Interviewer: The target is the ethanolamine utilization protein EutQ, and the binder is an antibody Fv.

Target sequence: MTGVTVTKPSYSAAEDRDFGPAKIEHRTAGTALSKLGTYFMVFQEDFYSDPWQLQYEESIFVIKGQLRIREGDKVTVGDPGDLVVLPKGVIVEYGGDIGTEVVLSITPVNWRDEI

Starting design: VH: DVQLQESGPSLVKPSQTLSLTCSVTGDLIKVLYLSWIRKFPGNRLEYMGYVLVLGSTSYNPSLKSRISITRDTSKNQYYLDLNSVTTEDTATYYCANHTGEYWGQGTLVTVSA VL: DIVLTQSPATLSVTPGNSVSLSCRASQSVGSELHWYQQKSHESPRLLIKYAKRRMSGIPSRFRGRGRGTRFRLSINSVETEDFGMYFCQQSKEFPRTFGGGTKLEIK

Computed backbone of the complex, before any changes:
């Protein structure tokens, strides 16, 4: 039985991976959550990720900096305190100023098992 | 891998509509939107526009209302229609995926009376 | 539209020597400048995206650099397979635009 738990930032070189211009950490990995996944991202470069079609619903809360989500030729900007909402199926590129930090959550976190 | 292939007529008369098809086979996730690019004699490249797999489009303003890019997802085919062509539309036409990583082989279309 | 100006228009080189190709943008494109190679009778091949990020399978003798309005593609120790046309392309603003190209030919 698992109860309320706390996960701490690690950004371990062995566990962390790049996501386009950003370093990403799955902060709910190994927890009791089976549907909701929460990730933290730090943008380290100022280019956009390759286009990706979301296989899940996603929300992104901007901690600091400026997040930019590009849909074709349209850019949606997220400033600190904003919540950016991405429905399943949208085709987007992720970008932001160097040093931008966000927390994002997706459901279902096990989307890879469905494909 | 994914493969793109253009098809259509190689000769079109002025004032007619140039119509081309891009057929996509293989790993379809590699084509989230499909672009049409043309190369004029003299090696000038022009980005004509794109269609997202979900249907929305963006067109180069230089082509105004002459261009239409559409798709049939059941056939994995994408279409370019260019209306009211002139000899200035003579070019090699390419389709390419969203990252520019995969291109068709190109098809030369000559506009001549 | 963002105009990309490539220079020189033609570059003659003996295999084994190194070259640098230039692309200048009419306004800043940040890092959204990409390089393509097109050999005779072939489709364009993406070499470098976002100014300096080499595509998989592209030899390390190809190196891109630059930011803003000034960009370069270097080819160290040119090989015979490298001859052809080179185009820069920007994706900062729609429509995406291409430079006029640099022809790399054997001296």
């Amino acid at each position: 039985m698992t109860g309320v738990t706390v996960t701490k930032p690690s950004y371990s070189a062995a566990e962390d991976r790049d996501f386009g211009p950003a370093k990403i950490e799955h902060r709910t990995a190994g927890t009791a959550l089976s549907k909701l996944g929460t990730y933290f991202m730090v943008f380290q470069e100022d280019f956009y990720s390759d286009p990706w079609q979301l296989q899940y619903e996603e929300s992104i809360f901007v901690i600091k900096g400026q997040l930019r989500i590009r849909e074709g030729d349209k850019v949606t900007v997220g400033d600190p305190g904003d919540l950016v909402v991405l429905p399943k199926g949208v085709i987007v590129e992720y970008g932001g100023d160097i040093g931008t930090e966000v927390v994002l959550s997706i459901t279902p976190v096990n989307w890879r098992d469905e494909i | 891998d994914v493969q793109l292939q253009e098809s259509g007529p190689s000769l079109v008369k002025p004032s007619q509509t140039l119509s081309l098809t891009c057929s996509v086979t293989g790993d379809l996730i590699k084509v989230l939107y499909l672009s049409w690019i043309r190369k004029f004699p003299g090696n000038r490249l022009e980005y004509m526009g794109y269609v997202l797999v979900l249907g929305s489009t963006s067109y180069n303003p230089s082509l105004k209302s002459r261009i239409s890019i559409t798709r049939d997802t059941s056939k994995n085919q994408y279409y370019l229609d260019l209306n009211s062509v002139t000899t200035e539309d003579t070019a090699t036409y390419y389709c390419a995926n969203h990252t520019g990583e995969y291109w068709g082989q190109g098809t030369l279309v000559t506009v001549s009376a | 539209d963002i105009v990309l100006t490539q220079s020189p228009a033609t570059l003659s080189v003996t295999p084994g020597n190194s070259v640098s190709l230039s692309c200048r943008a009419s306004q800043s494109v940040g890092s959204e400048l990409h390089w393509y190679q097109q050999k005779s009778h072939e489709s364009p091949r993406l070499l470098i995206k976002y100014a300096k990020r080499r595509m998989s399978g592209i030899p390390s003798r190809f190196r891109g650099r630059g930011r803003g309005t000034r960009f370069r593609l270097s080819i160290n120790s040119v090989e015979t397979e490298d001859f052809g046309m080179y185009f820069c392309q920007q994706s900062k603003e729609f429509p995406r635009t291409f430079g006029g190209g640099t022809k790399l030919e054997i001296k």

Designer: Every structure and effect here comes from computation, not from experiment.

Interviewer: Numbering sequentially along each chain, the first step is heavy-chain Y33F. Is that variant expected to keep, gain or lose binding?

Designer: It is likely to lose binding, by the prediction. Y33, in CDR-H1, rests against the target's loop residue P51. Phenylalanine keeps the ring and drops only the hydroxyl, yet the variant has no reliable modelled pose. The contacts don't explain why, and we keep the starting design as the current lead.

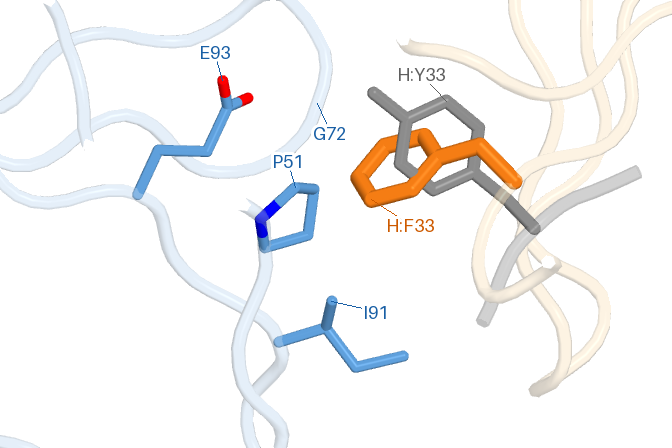
Heavy-chain Y33F is shown near target P51, G72, I91 and E93, with the old side chain gray, the new one orange and the target's residues blue. Throughout, dashed lines are the polar contacts of just the one model drawn; the description keeps to bonds found in a majority of the models.

Interviewer: Would heavy-chain L54Y + light-chain Y50G bind more weakly than the current lead, or more strongly?

Designer: More weakly, the prediction says. In CDR-H2, tyrosine at 54 lies against target I91, just as leucine does. In CDR-L2, Y50 packs with target F47 and Y48 and hydrogen-bonds to R70, whereas glycine only grazes F47. Light-chain S31 gains a backbone hydrogen bond with target D46, and light-chain E32 now meets F47. The missing aromatic ring is a plausible cause of the loss, but the edits come together, and neither is kept.

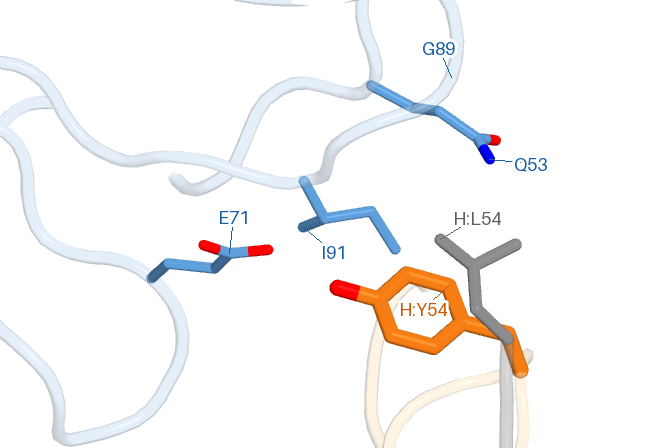
Heavy-chain L54Y is shown with target Q53, E71, G89 and I91.

Interviewer: Would light-chain S91T help or hurt the interaction?

Designer: Neither, really; the predicted binding is about the same. This CDR-L3 residue hydrogen-bonds to target R70 through its own backbone, and threonine does too. That is probably why an extra methyl group matters so little. The serine stays.

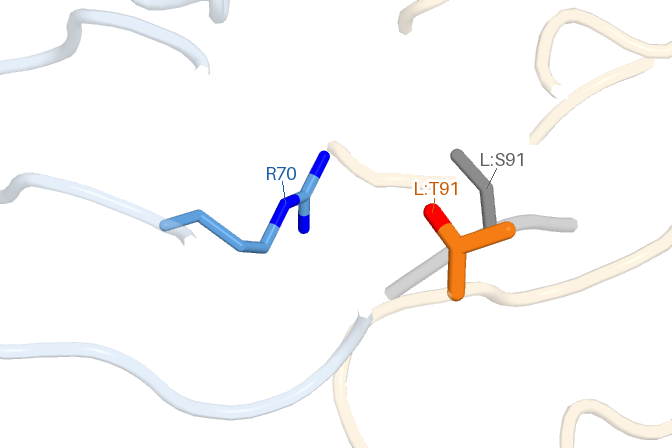
Light-chain S91T is shown with target R70.

Interviewer: Would the antibody bind better or worse after light-chain F94H?

Designer: Far worse, as modelled. F94, also in CDR-L3, lies against the target's loop residue D73, and with histidine there is no dependable pose. A histidine might seem a good partner for an aspartate, but I infer that the larger, nonpolar ring suits this spot better. We keep F94.

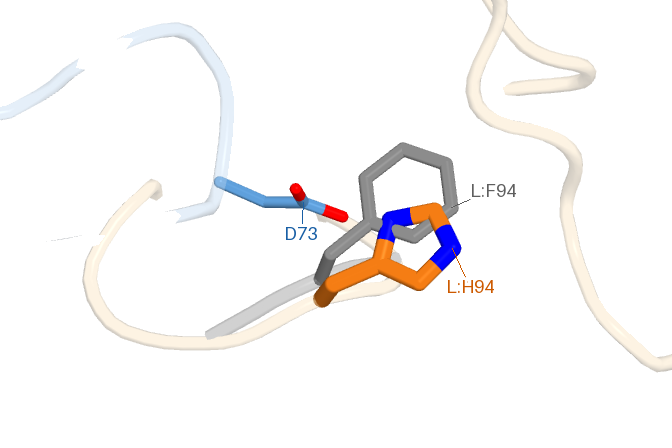
Light-chain F94H, overlaid on the earlier design's pose, is shown with target D73.

Interviewer: Is heavy-chain S58Y + light-chain S31E harmful or helpful?

Designer: It is predicted to be very harmful. Heavy-chain S58, in CDR-H2, hydrogen-bonds to target D73, while light-chain S31, in CDR-L1, brushes D46 and F47. The variant cannot be placed with confidence. Tyrosine may be too long to replace the serine's bond, and glutamate would bring negative charge toward target E45 and D46. Either could be responsible, and both are dropped.

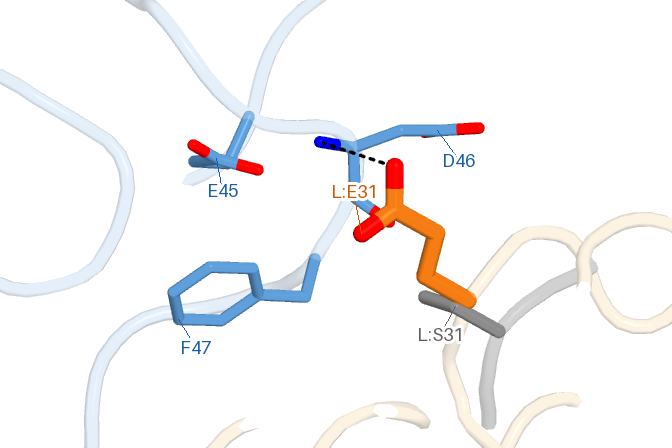
Light-chain S31E is shown with target E45, D46 and F47.

Interviewer: Does light-chain K92E cost us anything in binding?

Designer: Yes, a great deal of predicted binding is lost, and no trustworthy pose remains. K92, in CDR-L3, has no lasting contact with the target, so the contacts offer no explanation. Reversing a charge near such an acidic surface might matter from a distance, but that is a guess. The lysine stays.

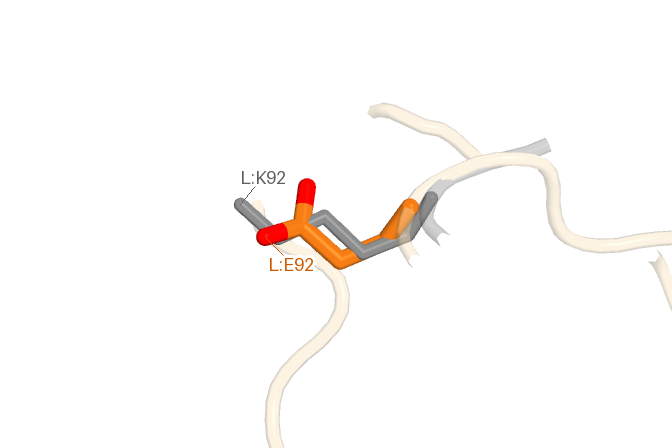
Light-chain K92E is shown with no target residue close enough to draw.

Interviewer: Should we expect heavy-chain Y33P + light-chain Y50D to keep, gain or lose binding?

Designer: We should expect it to lose binding. Two aromatic contacts are removed at once: heavy-chain Y33 with target P51, and light-chain Y50 with F47 and Y48. The variant's pose is uncertain. Proline constrains the backbone, and aspartate, though it could in principle pair with target R70, offers no ring to the aromatic loop. I can't divide the loss between them, and the current lead is unchanged.

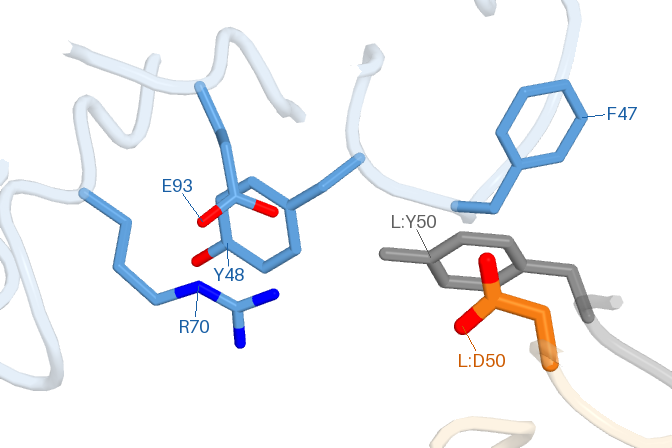
Light-chain Y50D is shown with target F47, Y48, R70 and E93.

Interviewer: Would light-chain K49P + F94R bind more weakly or more strongly?

Designer: Much more weakly, by the prediction. Light-chain K49 is a framework residue that forms a salt bridge with target D50. Proline cannot make that bridge and may distort the backbone. Arginine at 94 replaces the ring that lies against target D73, and no convincing pose emerges despite the complementary charge. That fits the histidine result, although the proline alone could account for it. Neither edit goes forward.

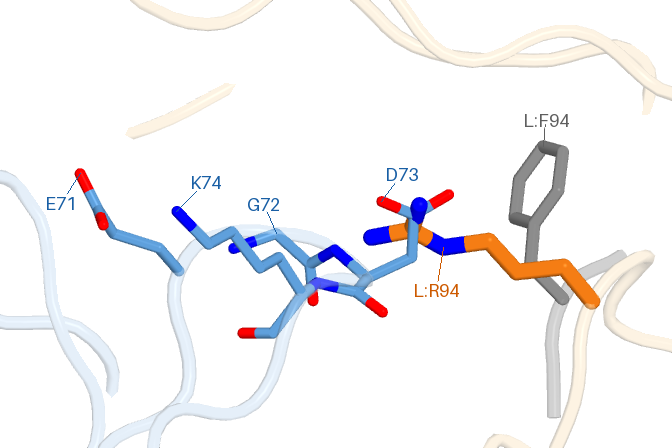
Light-chain F94R, overlaid on the earlier design's pose, is shown with target E71, G72, D73 and K74.

Interviewer: Would heavy-chain Y33F + H98R help or hurt?

Designer: It helps, in the prediction, and becomes the current lead. H98, in CDR-H3, only packs against target P51. Arginine keeps that contact, reaches G72 and hydrogen-bonds to its backbone, and forms a salt bridge with E93 on a target strand. F33 now touches G72 and I91 as well as P51, while heavy-chain Y50 shifts its packing from G72 to D73.

There are drawbacks: heavy-chain R98 and light-chain R96 both sit near the like-charged target R70, and light-chain S91 loses its bond to that residue. Since Y33F alone does worse, the arginine appears to make the difference, probably through its reach and charge. Whether it needs F33 beside it is untested.

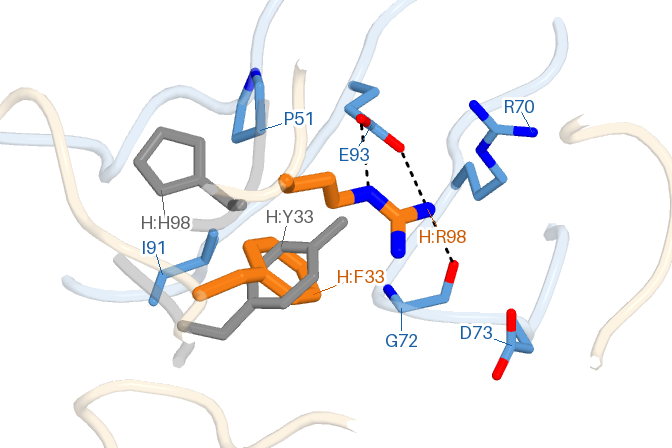
Heavy-chain Y33F + H98R is shown with target P51, R70, G72, D73, I91 and E93.

Interviewer: Would binding be better or worse after heavy-chain L32G?

Designer: Far worse, according to the model. In the current lead, this CDR-H1 leucine nestles against target P51, W52, Q53 and I91, a largely hydrophobic patch where a loop meets the strands. Glycine has no side chain to cover it and may loosen the CDR as well. The variant lacks a reliable pose, so L32 stays.

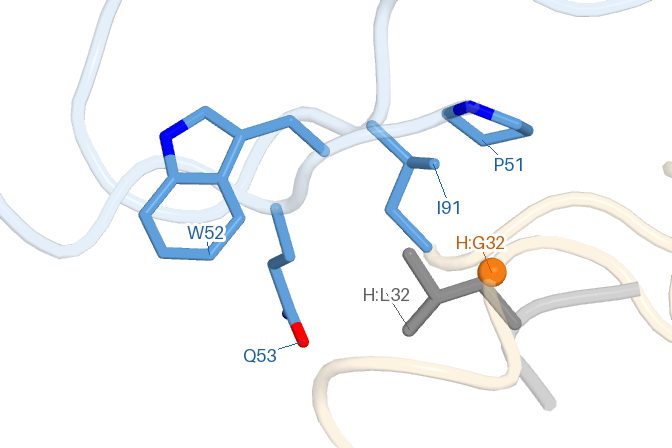
Heavy-chain L32G is shown with target P51, W52, Q53 and I91.

Interviewer: Is light-chain S31P + Y50E harmful or helpful?

Designer: Very harmful, as predicted, with no pose I can trust. Light-chain S31 now hydrogen-bonds to the backbone of target D46, and proline has no donor for that. Glutamate at 50 gives up the ring that meets target F47 and Y48. Glycine, aspartate and glutamate at this position all appear in poorer variants, which suggests the tyrosine matters, though each comes with a second edit. Both edits are discarded.

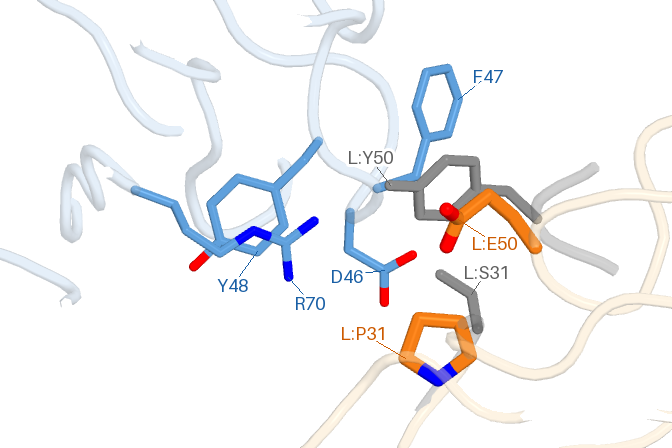
Light-chain S31P + Y50E is shown with target D46, F47, Y48 and R70.

Interviewer: Does heavy-chain L32F + R98L cost us anything?

Designer: Yes, the predicted loss of binding is large, and the pose is again uncertain. Leucine at 98 can make neither the salt bridge to target E93 nor the hydrogen bond to the G72 backbone. Phenylalanine at 32 is still hydrophobic but may be too bulky against target P51 and W52. The pair doesn't tell us which matters more, and we keep L32 and R98.

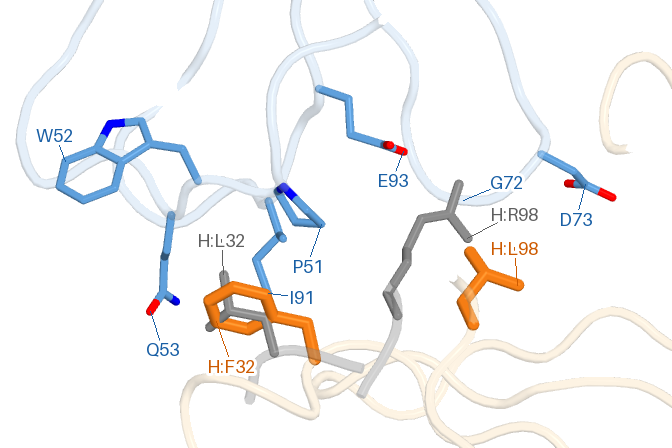
Heavy-chain L32F + R98L is shown with target P51, W52, Q53, G72, D73, I91 and E93.

Interviewer: Is heavy-chain L54N expected to keep, gain or lose binding?

Designer: It is expected to gain binding, and it becomes the current lead. L54 packs against target I91, whereas the asparagine holds no persistent contact. Instead, heavy-chain L52 takes up the packing on I91. Perhaps a smaller, polar residue lets CDR-H2 settle differently, but the contacts explain little of the gain.

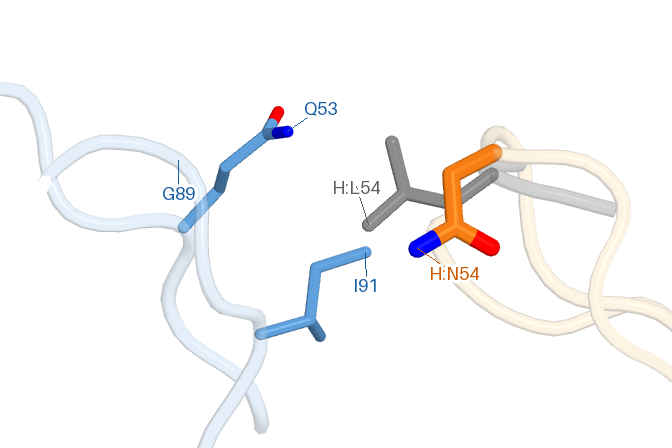
Heavy-chain L54N is shown with target Q53, G89 and I91.

Interviewer: Would heavy-chain L52T + S56K bind more weakly or more strongly?

Designer: More strongly, the model suggests, so both CDR-H2 edits join the current lead. Neither new residue does much directly. T52 only skims target I91, where leucine packs, and K56 just reaches E71, where serine has no stable contact. The notable change is at heavy-chain N54, which now hydrogen-bonds to target Q53 and the G89 backbone and packs against I91. The smaller threonine may let it approach, and lysine may suit the acidic surroundings, but neither edit is tested alone.

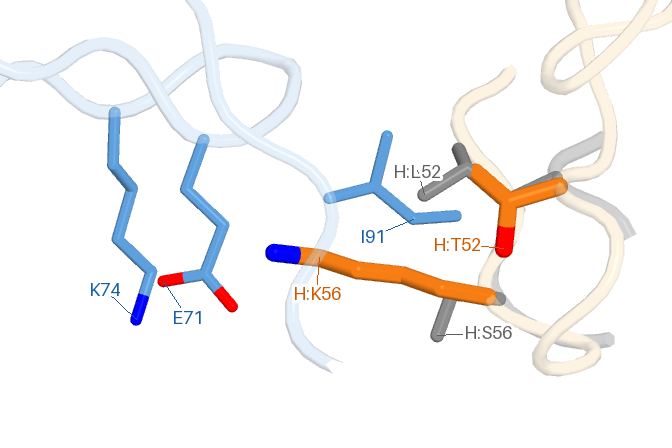
Heavy-chain L52T + S56K is shown with target E71, K74 and I91.

Interviewer: Would heavy-chain Y50H + S58T help or hurt?

Designer: It hurts predicted binding. In the current lead, both CDR-H2 residues hydrogen-bond to target D73, and Y50 also packs against it. Histidine and threonine make only glancing contact there. Heavy-chain R98 gains packing with target E93, but the light-chain S91 bond to R70, which has returned in the current lead, is lost. Both replacements can donate hydrogen bonds, so I infer that D73 needs donors at the right reach and angle. Neither is kept.

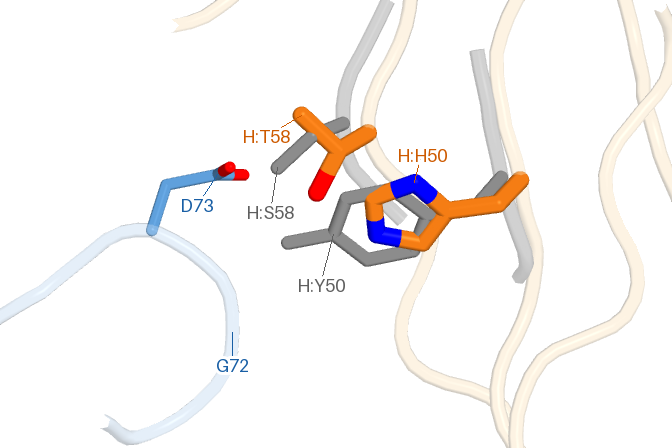
Heavy-chain Y50H + S58T is shown with target G72 and D73.

Interviewer: Which design comes out best overall?

Designer: The one carrying heavy-chain Y33F + L52T + L54N + S56K + H98R, with the light chain unchanged. It is predicted to bind far better than the start, and its modelled interface is confident.

Final design: VH: DVQLQESGPSLVKPSQTLSLTCSVTGDLIKVLFLSWIRKFPGNRLEYMGYVTVNGKTSYNPSLKSRISITRDTSKNQYYLDLNSVTTEDTATYYCANRTGEYWGQGTLVTVSA VL: DIVLTQSPATLSVTPGNSVSLSCRASQSVGSELHWYQQKSHESPRLLIKYAKRRMSGIPSRFRGRGRGTRFRLSINSVETEDFGMYFCQQSKEFPRTFGGGTKLEIK

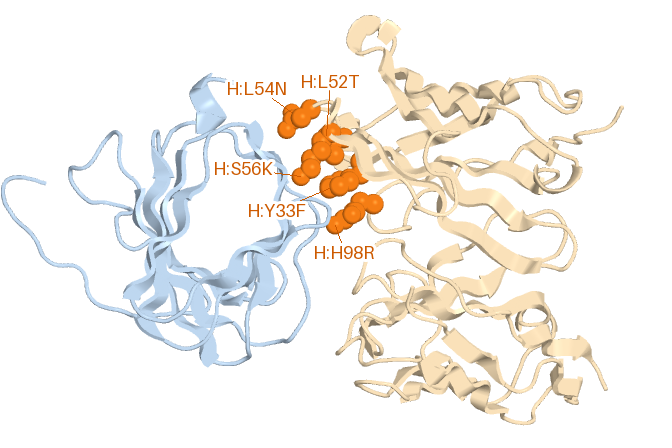
The whole final complex is shown with the target pale blue, the binder pale orange and the side chains that differ from the start as orange spheres.

Interviewer: What does this target want from a binder?

Designer: The predictions favor nonpolar cover for target P51, W52 and I91, from leucine at heavy-chain 32 and phenylalanine at 33, the latter alongside R98. That arginine reaches target E93 and the G72 backbone. Asparagine at heavy-chain 54, accompanied by T52 and K56, bonds to target Q53 and G89. Target D73 takes hydrogen bonds from heavy-chain Y50 and S58, with the ring of light-chain F94 against it.

On the light chain, they favor Y50 against target F47 and Y48, and a small donor, S31, beside D46. Light-chain K49, R53 and R67 pair with target D50, E45 and D46, while light-chain E32 pairs with R70. Light-chain 91 bonds through its backbone and accepts serine or threonine.

They disfavor stripping the side chain from heavy-chain 32, putting a polar residue at light-chain 94, and disturbing the donors around target D73. Every variant that adds an acidic residue or a proline also fares worse, though mostly in paired edits, so both are best treated with caution.